Binder design against a Rhizobium DUF982 protein

The target is a DUF982 domain-containing protein from an unclassified Rhizobium, possibly just one domain of it.

Target sequence: MINWSNSVEIVFNPAREIRVISNLHDAAQCLLHRWPSKTGKAYSKARTACLNALEGHIPAYYAREAFIAAATEANILRSA

Starting minibinder: MSLKEIEKKLEKAYKKAEKLYDKIDEMDEDDKEKAKLEVAIIRHAARELIIEYYKKKGKNPDDIYKDGNSLPGELMKFLDEVLEKLNN

Predicted starting complex, target first:
């Protein structure tokens, strides 16, 4: 599994559940199955970036940055 | 993780891939993109399990393609089939 050097922390409301996302697999899982609003440009871009990174077409770093942008868009980014 | 636990996880991955395969003809392009991401998730998780599985069996994980009749080999071949159908 490809691990990011720096984790991304997100928070899911209303339970305020904190999740520490450390790799592409967990990020993609969140985007597909746990995202609070499955709309928005950053969300769509993060899904595509994670797919491309998992397929080896782009570095994992770019998918991490896209994931952070999506978490910011959804107002669930806690730290990065 | 025991060999038995690894095999159960690989079997679950195979069943998930089967569910995707059976639904491809009903998918629009957005559904196909999501399914491709799901296949990529399954493949990456399976690779880690397969490395541990082969090490516990005293085999080289890099030879997975030579072990096509094993559960790991069958899974990887089937994921390729699912992805091919999604791309058509």
């Amino acid at each position: 599994m490809i691990n990011w050097s720096n984790s991304v922390e997100i928070v899911f409301n209303p339970a305020r559940e904190i999740r520490v996302i450390s790799n592409l697999h967990d990020a993609a899982q969140c985007l597909l199955h746990r995202w609070p609003s499955k709309t928005g440009k950053a969300y769509s871009k993060a899904r595509t970036a994670c797919l491309n990174a998992l397929e080896g077409h782009i570095p994992a770093y770019y998918a991490r940055e896209a994931f952070i942008a999506a978490a910011t868009e959804a107002n669930i980014l806690r730290s990065a | 993780m025991s060999l038995k636990e690894i095999e159960k996880k690989l079997e679950k991955a195979y069943k998930k891939a089967e569910k995707l395969y059976d639904k491809i003809d009903e998918m629009d392009e957005d559904d196909k993109e999501k399914a491709k991401l799901e296949v990529a998730i399954i493949r990456h998780a399976a690779r880690e399990l397969i490395i541990e599985y082969y090490k516990k069996k005293g085999k080289n994980p890099d030879d997975i393609y030579k072990d096509g009749n094993s559960l790991p080999g069958e899974l990887m071949k089937f994921l390729d089939e699912v992805l091919e159908k999604l791309n058509n």

All structures and binding outcomes here are computed predictions, with no measured affinities behind them.

Trial 1 is E33M+L37K+I41V, a probable large impairment. In the starting binder's second helix, E33 forms a salt bridge with target R47, L37 packs against target A28, L32, R47, C50 and L51, and I41 rests on target H25, A28 and Q29. The variant has no reliable pose, but a lysine in that largely nonpolar patch is a plausible liability.

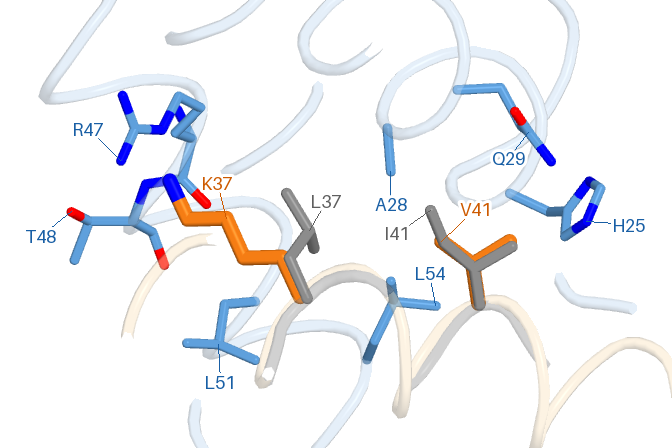
L37K and I41V laid onto the earlier pose near target A28, R47 and L51, with old side chains gray, new ones orange and target residues blue. Here and below, any dashes link polar atoms that lie close in one sampled model; only those that persist from model to model count as bonds in the text.

In trial 2, the K34Q+K36D variant's affinity probably sinks below that of the starting design. Binder K34 lies against target L32 and R47, close to the arginine's like charge, while binder K36 leans on target L51. The new pose is uncertain. Glutamine should remove the repulsion, but a short, charged aspartate may be a poor partner for L51.

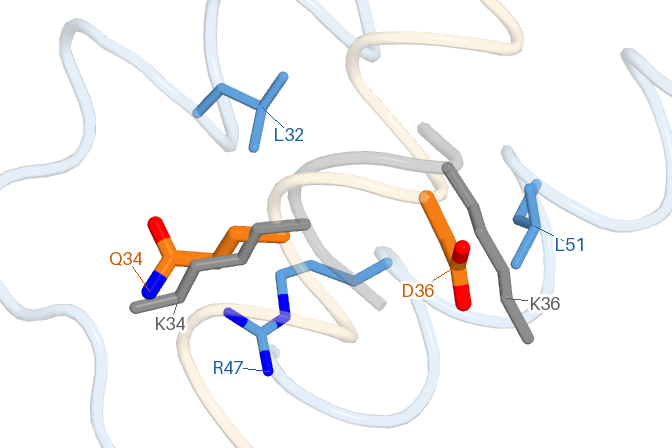
K34Q and K36D with target L32, R47 and L51.

Trial 3 applies D30Y+H44W+E48I and yields a much looser predicted binder. Binder D30 normally pairs with target R47, H44 touches target M1 and L54, and E48 hydrogen-bonds to the backbone of M1. Neither tyrosine nor isoleucine can replace the acids' polar interactions, and tryptophan adds bulk, though without a dependable pose the cause stays open.

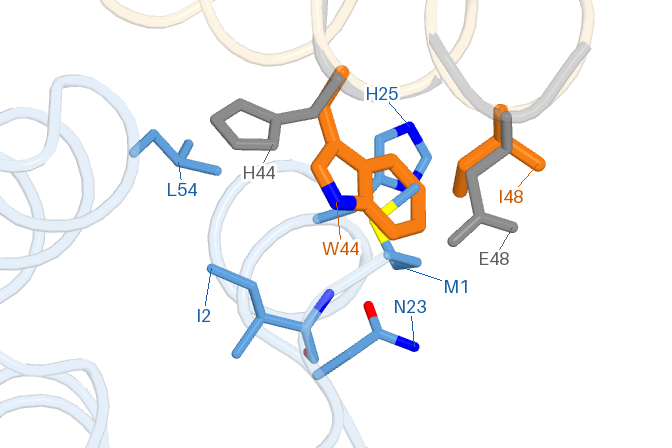
H44W and E48I laid onto the earlier pose near target M1, H25 and L54.

With K16R+K34Q+I41P in trial 4, the binder's predicted hold on the target loosens sharply. Binder K16, in the first helix, has no steady target contact to lose. No convincing complex emerges, and proline is the natural suspect, since it tends to disrupt a helix and here replaces the side chain covering target H25, A28 and Q29.

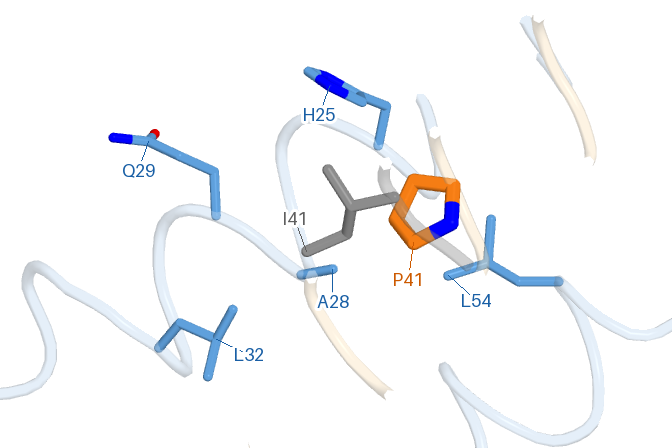
I41P with target H25, A28 and Q29.

Trial 5, K34R+L37I+E38D, is a probable major setback. The substitutions look conservative, yet the variant cannot be placed with confidence. Arginine retains a positive charge where the binder meets target R47, and isoleucine branches closer to the backbone than L37. Aspartate may be too short to keep binder E38's packing on target L32 and hydrogen bond to target H33.

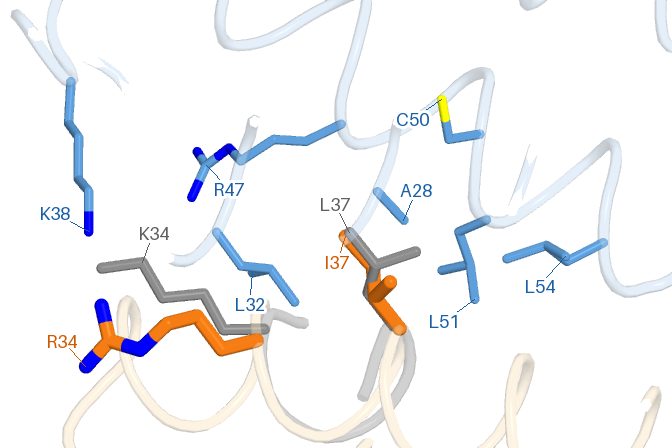
L37I and K34R with target L32, R47 and L51.

In trial 6, the K34I+I41L variant's affinity probably rises far above that of the starting design. Binder I34 packs on target R47 as the lysine did, without the like charge, although it no longer reaches L32. Binder L41 keeps the contacts with target H25, A28 and Q29. Elsewhere, binder E33 gains packing on target T48, and binder A40 slips back from target L54. Relief of repulsion is an attractive explanation, but leucine's shape and stronger helix preference could also contribute. Both substitutions are carried forward in the best design so far.

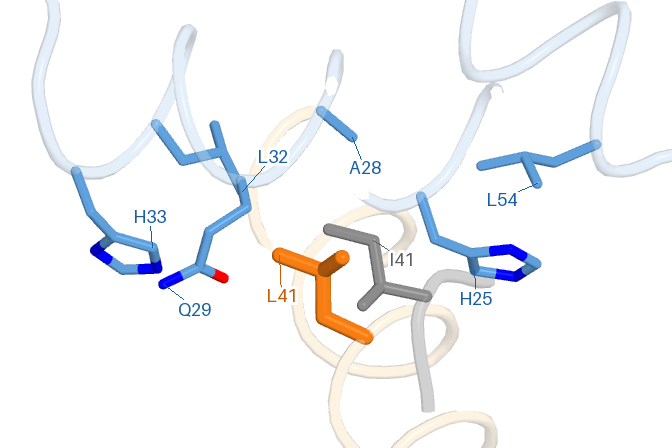
I41L with target H25, A28 and Q29.

Trial 7 applies I64V+L83F and yields a looser binder in the prediction. Neither original residue, in the binder's third and fourth helices respectively, steadily touches the target. F83 now reaches target L51 and E55, while binder H44 loses target M1. The added contact brings no net benefit, perhaps because the substitutions disturb the binder's own packing.

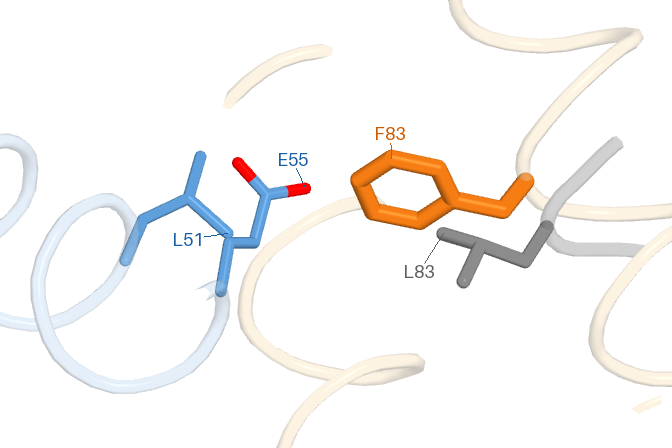
L83F with target L51 and E55.

With I34W+L41H+H44I in trial 8, the modelled hold weakens greatly. In the best design so far, I34 sits on target R47, L41 on target H25, A28 and Q29, and H44 on target M1 and H25. The variant's placement is unreliable. Tryptophan may be too bulky, or histidine too polar for leucine's site, but the effects cannot be separated.

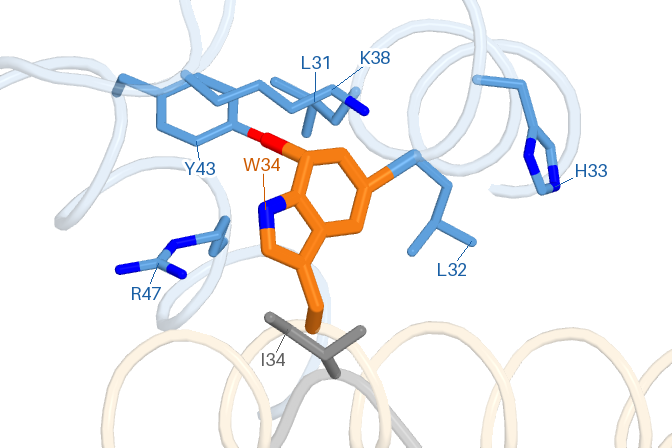
I34W with target L32, H33 and R47.

Trial 9, E33Y+H44Q, probably impairs binding severely. Tyrosine cannot reproduce binder E33's salt bridge to target R47 and may not suit its hydrogen bond to target T48. Glutamine removes the ring that meets target M1 and H25. With no trustworthy pose, either change could be responsible.

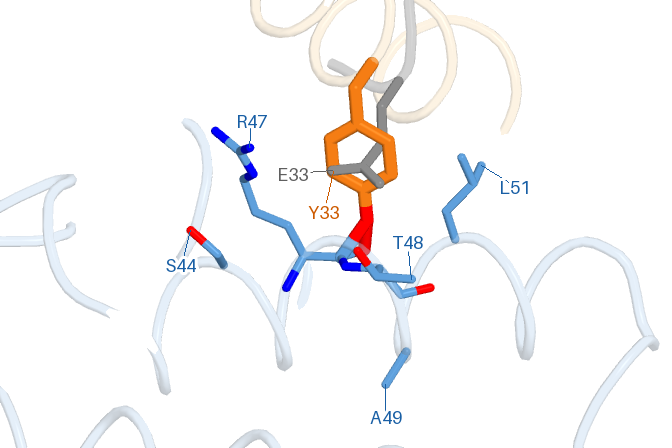
E33Y with target R47, T48 and L51.

In trial 10, the E33D+E38Y+H44R variant's affinity probably falls far below that of the best design so far. Binder D33 only grazes target R47, suggesting that the charge is of little use without glutamate's reach. Y38 still packs on target L32 but loses the hydrogen bond to H33, and R44 trades target M1 and H25 for L54. Binder K36 also lets go of target L51.

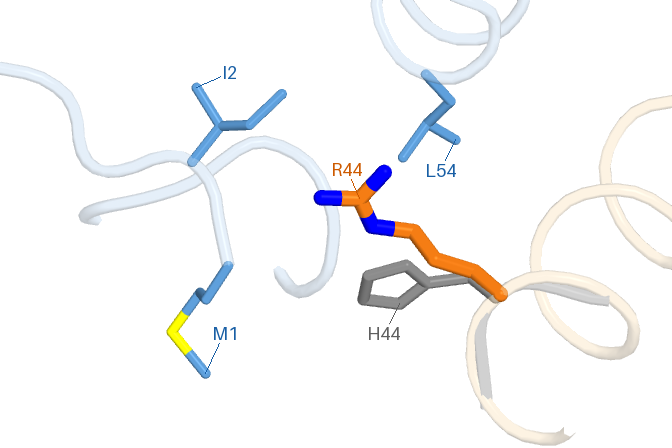
H44R with target M1, I2 and L54, the old binder laid onto the new pose.

Trial 11 applies E33L+H44N and yields a far weaker predicted binder. Binder L33 merely brushes target R47, T48 and L51, with no salt bridge or hydrogen bond, and N44 scarcely meets target H25. Binder I34 loses R47 as well. Binder A40 regains target L54, which apparently cannot offset thinner contact at both substituted sites.

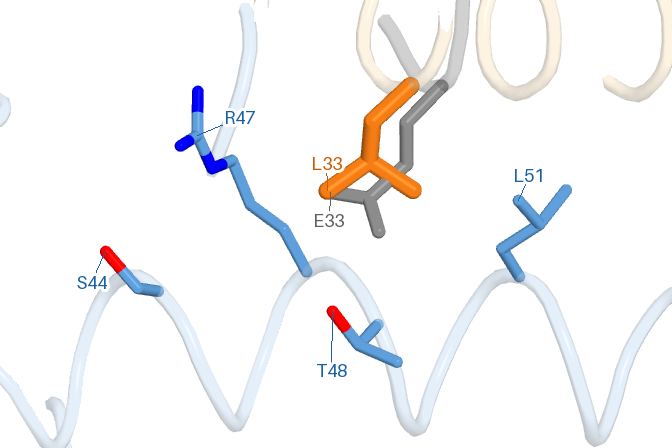
E33L with target R47, T48 and L51.

With E33N+E38A in trial 12, the predicted grip slackens greatly. Binder N33 has no steady target contact, and A38 only skims target L32, with no means of hydrogen-bonding to H33. Binder A40 and H44 settle on target L54 as H44 leaves H25. Shortening and neutralizing both glutamates likely costs more than this rearrangement returns.

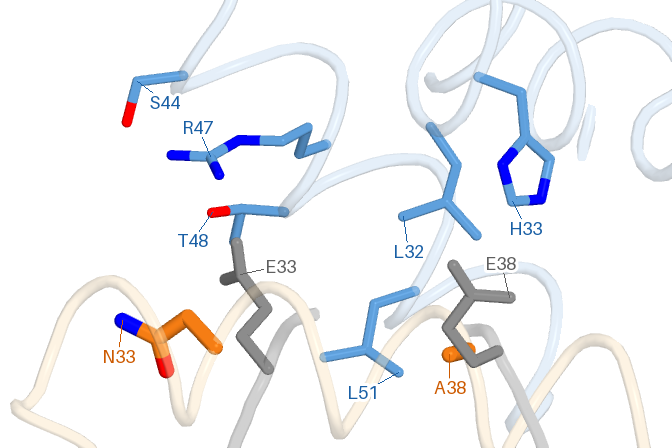
E33N and E38A with target L32, H33, R47 and T48.

Trial 13, K36N+L37F+E38M, is a probable steep loss. It alters neighboring binder residues that together cover target L32, R47, C50 and L51, and leaves the pose in doubt. Phenylalanine may not fit leucine's space, asparagine offers L51 less nonpolar surface than lysine, and methionine is a poor hydrogen-bond partner for target H33.

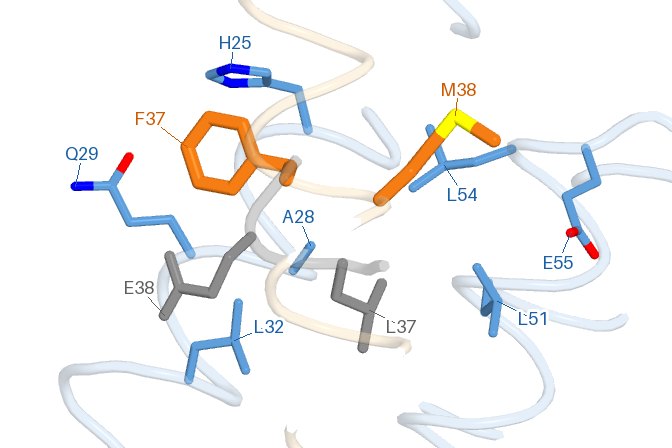
L37F and E38M with target A28, L32 and L51.

In trial 14, the K36V+A40M+H44S variant's affinity probably drops well beneath that of the best design so far. Binder V36 still packs on target L51. M40 lies against target L54 and E55, where alanine only grazed L54, and S44 keeps target H25 but loses M1. These contacts do not explain so large a drop.

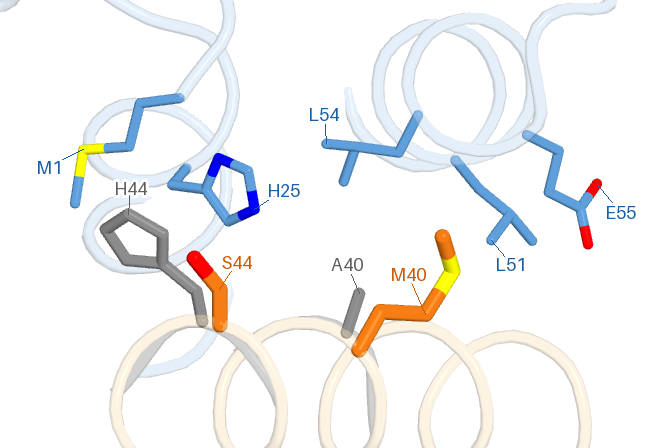
H44S and A40M with target M1, H25, L54 and E55.

Trial 15 applies E33Y+K36L+L37D and yields what is expected to be a much looser binder. No credible pose is found. Besides giving up E33's salt bridge to target R47, the variant puts a carboxylate where L37 meets target L32, C50 and L51. Burying that charge would probably be costly, even with R47 nearby.

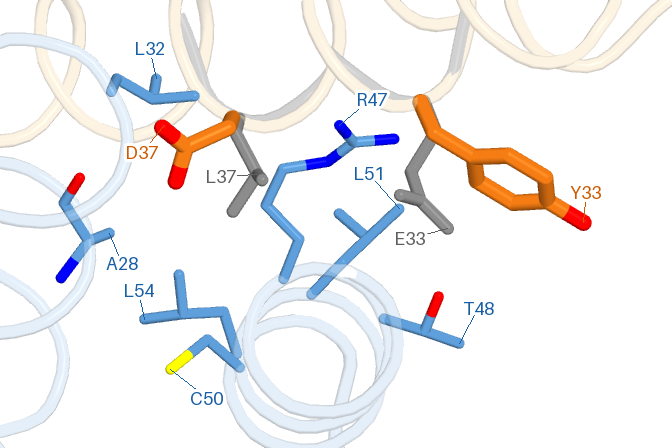
L37D and E33Y laid onto the earlier pose near target L32, R47 and L51.

With E33P+L41F in trial 16, the computed hold loosens markedly. Proline removes binder E33's polar contacts with target R47 and T48 and may distort the helix. Phenylalanine could crowd target H25, A28 and Q29, where leucine fits. Both ideas are tentative because the variant has no settled pose.

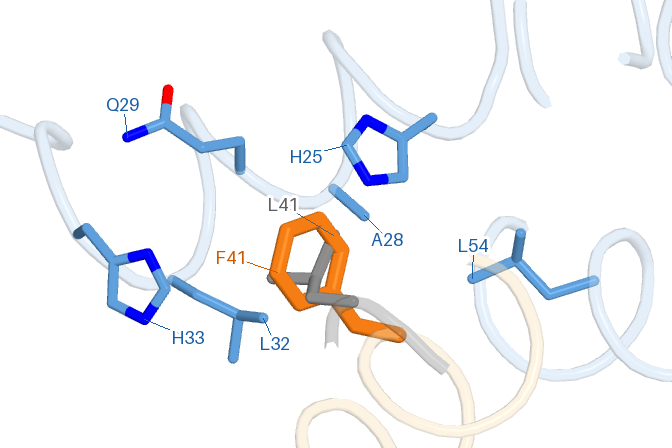
L41F with target H25, A28 and Q29.

Trial 17, V39I+H44S+A45V, is a probable improvement. Binder S44 gives up histidine's contact with target M1 but both packs on and hydrogen-bonds to target H25. V45 also reaches H25, which alanine did not, while position 39 stays off the target. Binder A40 regains target L54, and binder E48 packs on M1 and hydrogen-bonds to its backbone.

Meanwhile, binder D30 and E33 lose their salt bridges to target R47, and E33 its hydrogen bond to T48, so a closer fit around H25 and M1 seems to outweigh those links. H44S also appears in trial 14, without this hydrogen bond, so its value may depend on its neighbors. All three substitutions are carried forward.

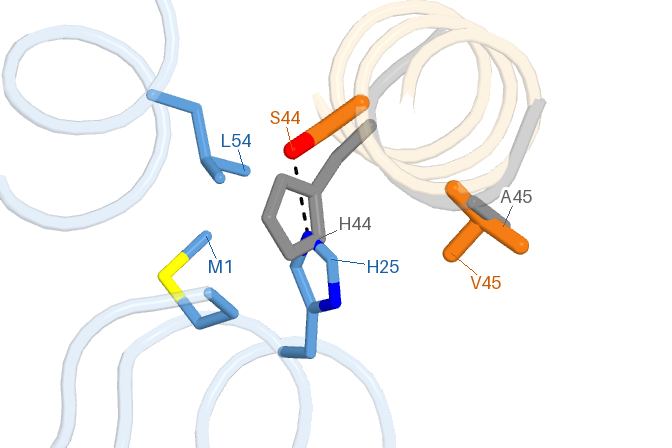
H44S and A45V with target M1, H25 and L54, the old binder laid onto the new pose.

In trial 18, the E33V+L41E variant's affinity probably sinks far below that of the best design so far. Binder V33 packs on target R47 and L51, which E33 now only brushes. E41 abandons leucine's contacts with target H25, A28 and Q29 and hydrogen-bonds to H33 instead. The binder also loses the hydrogen bonds from E38 to H33 and from S44 to H25, along with A40's packing on L54. The charge at 41 is the likelier cause, though it is not tested alone.

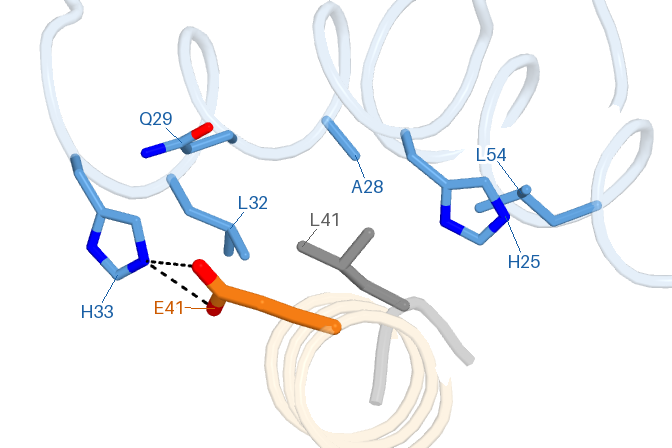
L41E with target H25, A28, Q29 and H33.

Trial 19 applies L3I+D30S+Y53L and yields a binder predicted to be about equivalent to the best design so far. Binder positions 3 and 53 make no steady target contact before or after, and S30 skims target R47 just as D30 does. With that salt bridge already gone, the acid appears dispensable. These substitutions are not kept.

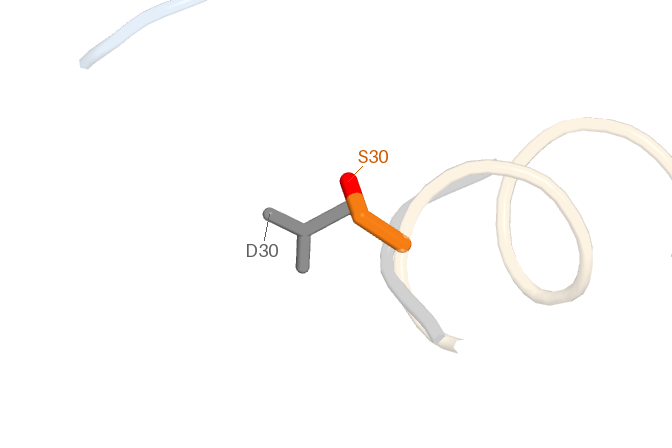
D30S, with no target residue close enough to be drawn.

The best design overall comes from trial 17 and carries K34I+V39I+I41L+H44S+A45V. It has a confidently modelled interface and is predicted to bind far better than the start.

Final sequence: MSLKEIEKKLEKAYKKAEKLYDKIDEMDEDDKEIAKLEIALIRSVARELIIEYYKKKGKNPDDIYKDGNSLPGELMKFLDEVLEKLNN

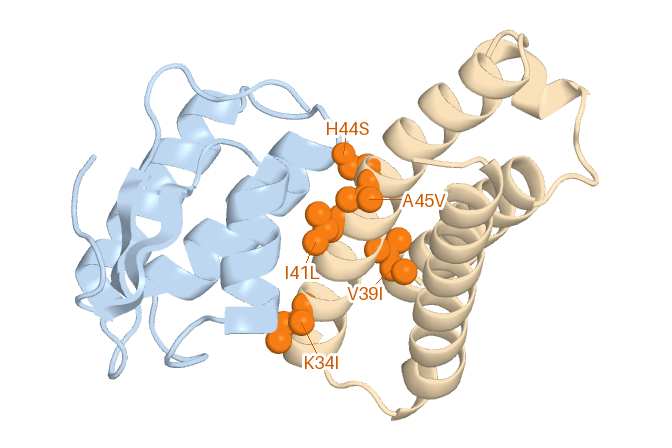
The final complex, with the target pale blue, the binder pale orange and side chains that differ from the start as orange spheres.

For this target, the predictions favor a binder helix with medium-sized aliphatic side chains at the center of its interface: L37 against target L32, R47, C50 and L51, and L41 against target H25, A28 and Q29. Beside target R47, they favor a nonpolar I34 over a positive charge. Around target H25, the favored combination is a small hydrogen-bonding S44 with a compact V45. Binder K36 and A40 add packing on target L51 and L54, while the long acids E38 and E48 hydrogen-bond to target H33 and the M1 backbone.

The predictions argue against charges or aromatic rings at binder positions 37 and 41, prolines in the interface helix, and extra contact pursued through bulk alone. Salt bridges to target R47 appear optional, although every variant replacing binder E33 fares much worse, so that glutamate is safest retained. Since each trial changes several residues, these preferences are better supported as combinations than as rules for single positions.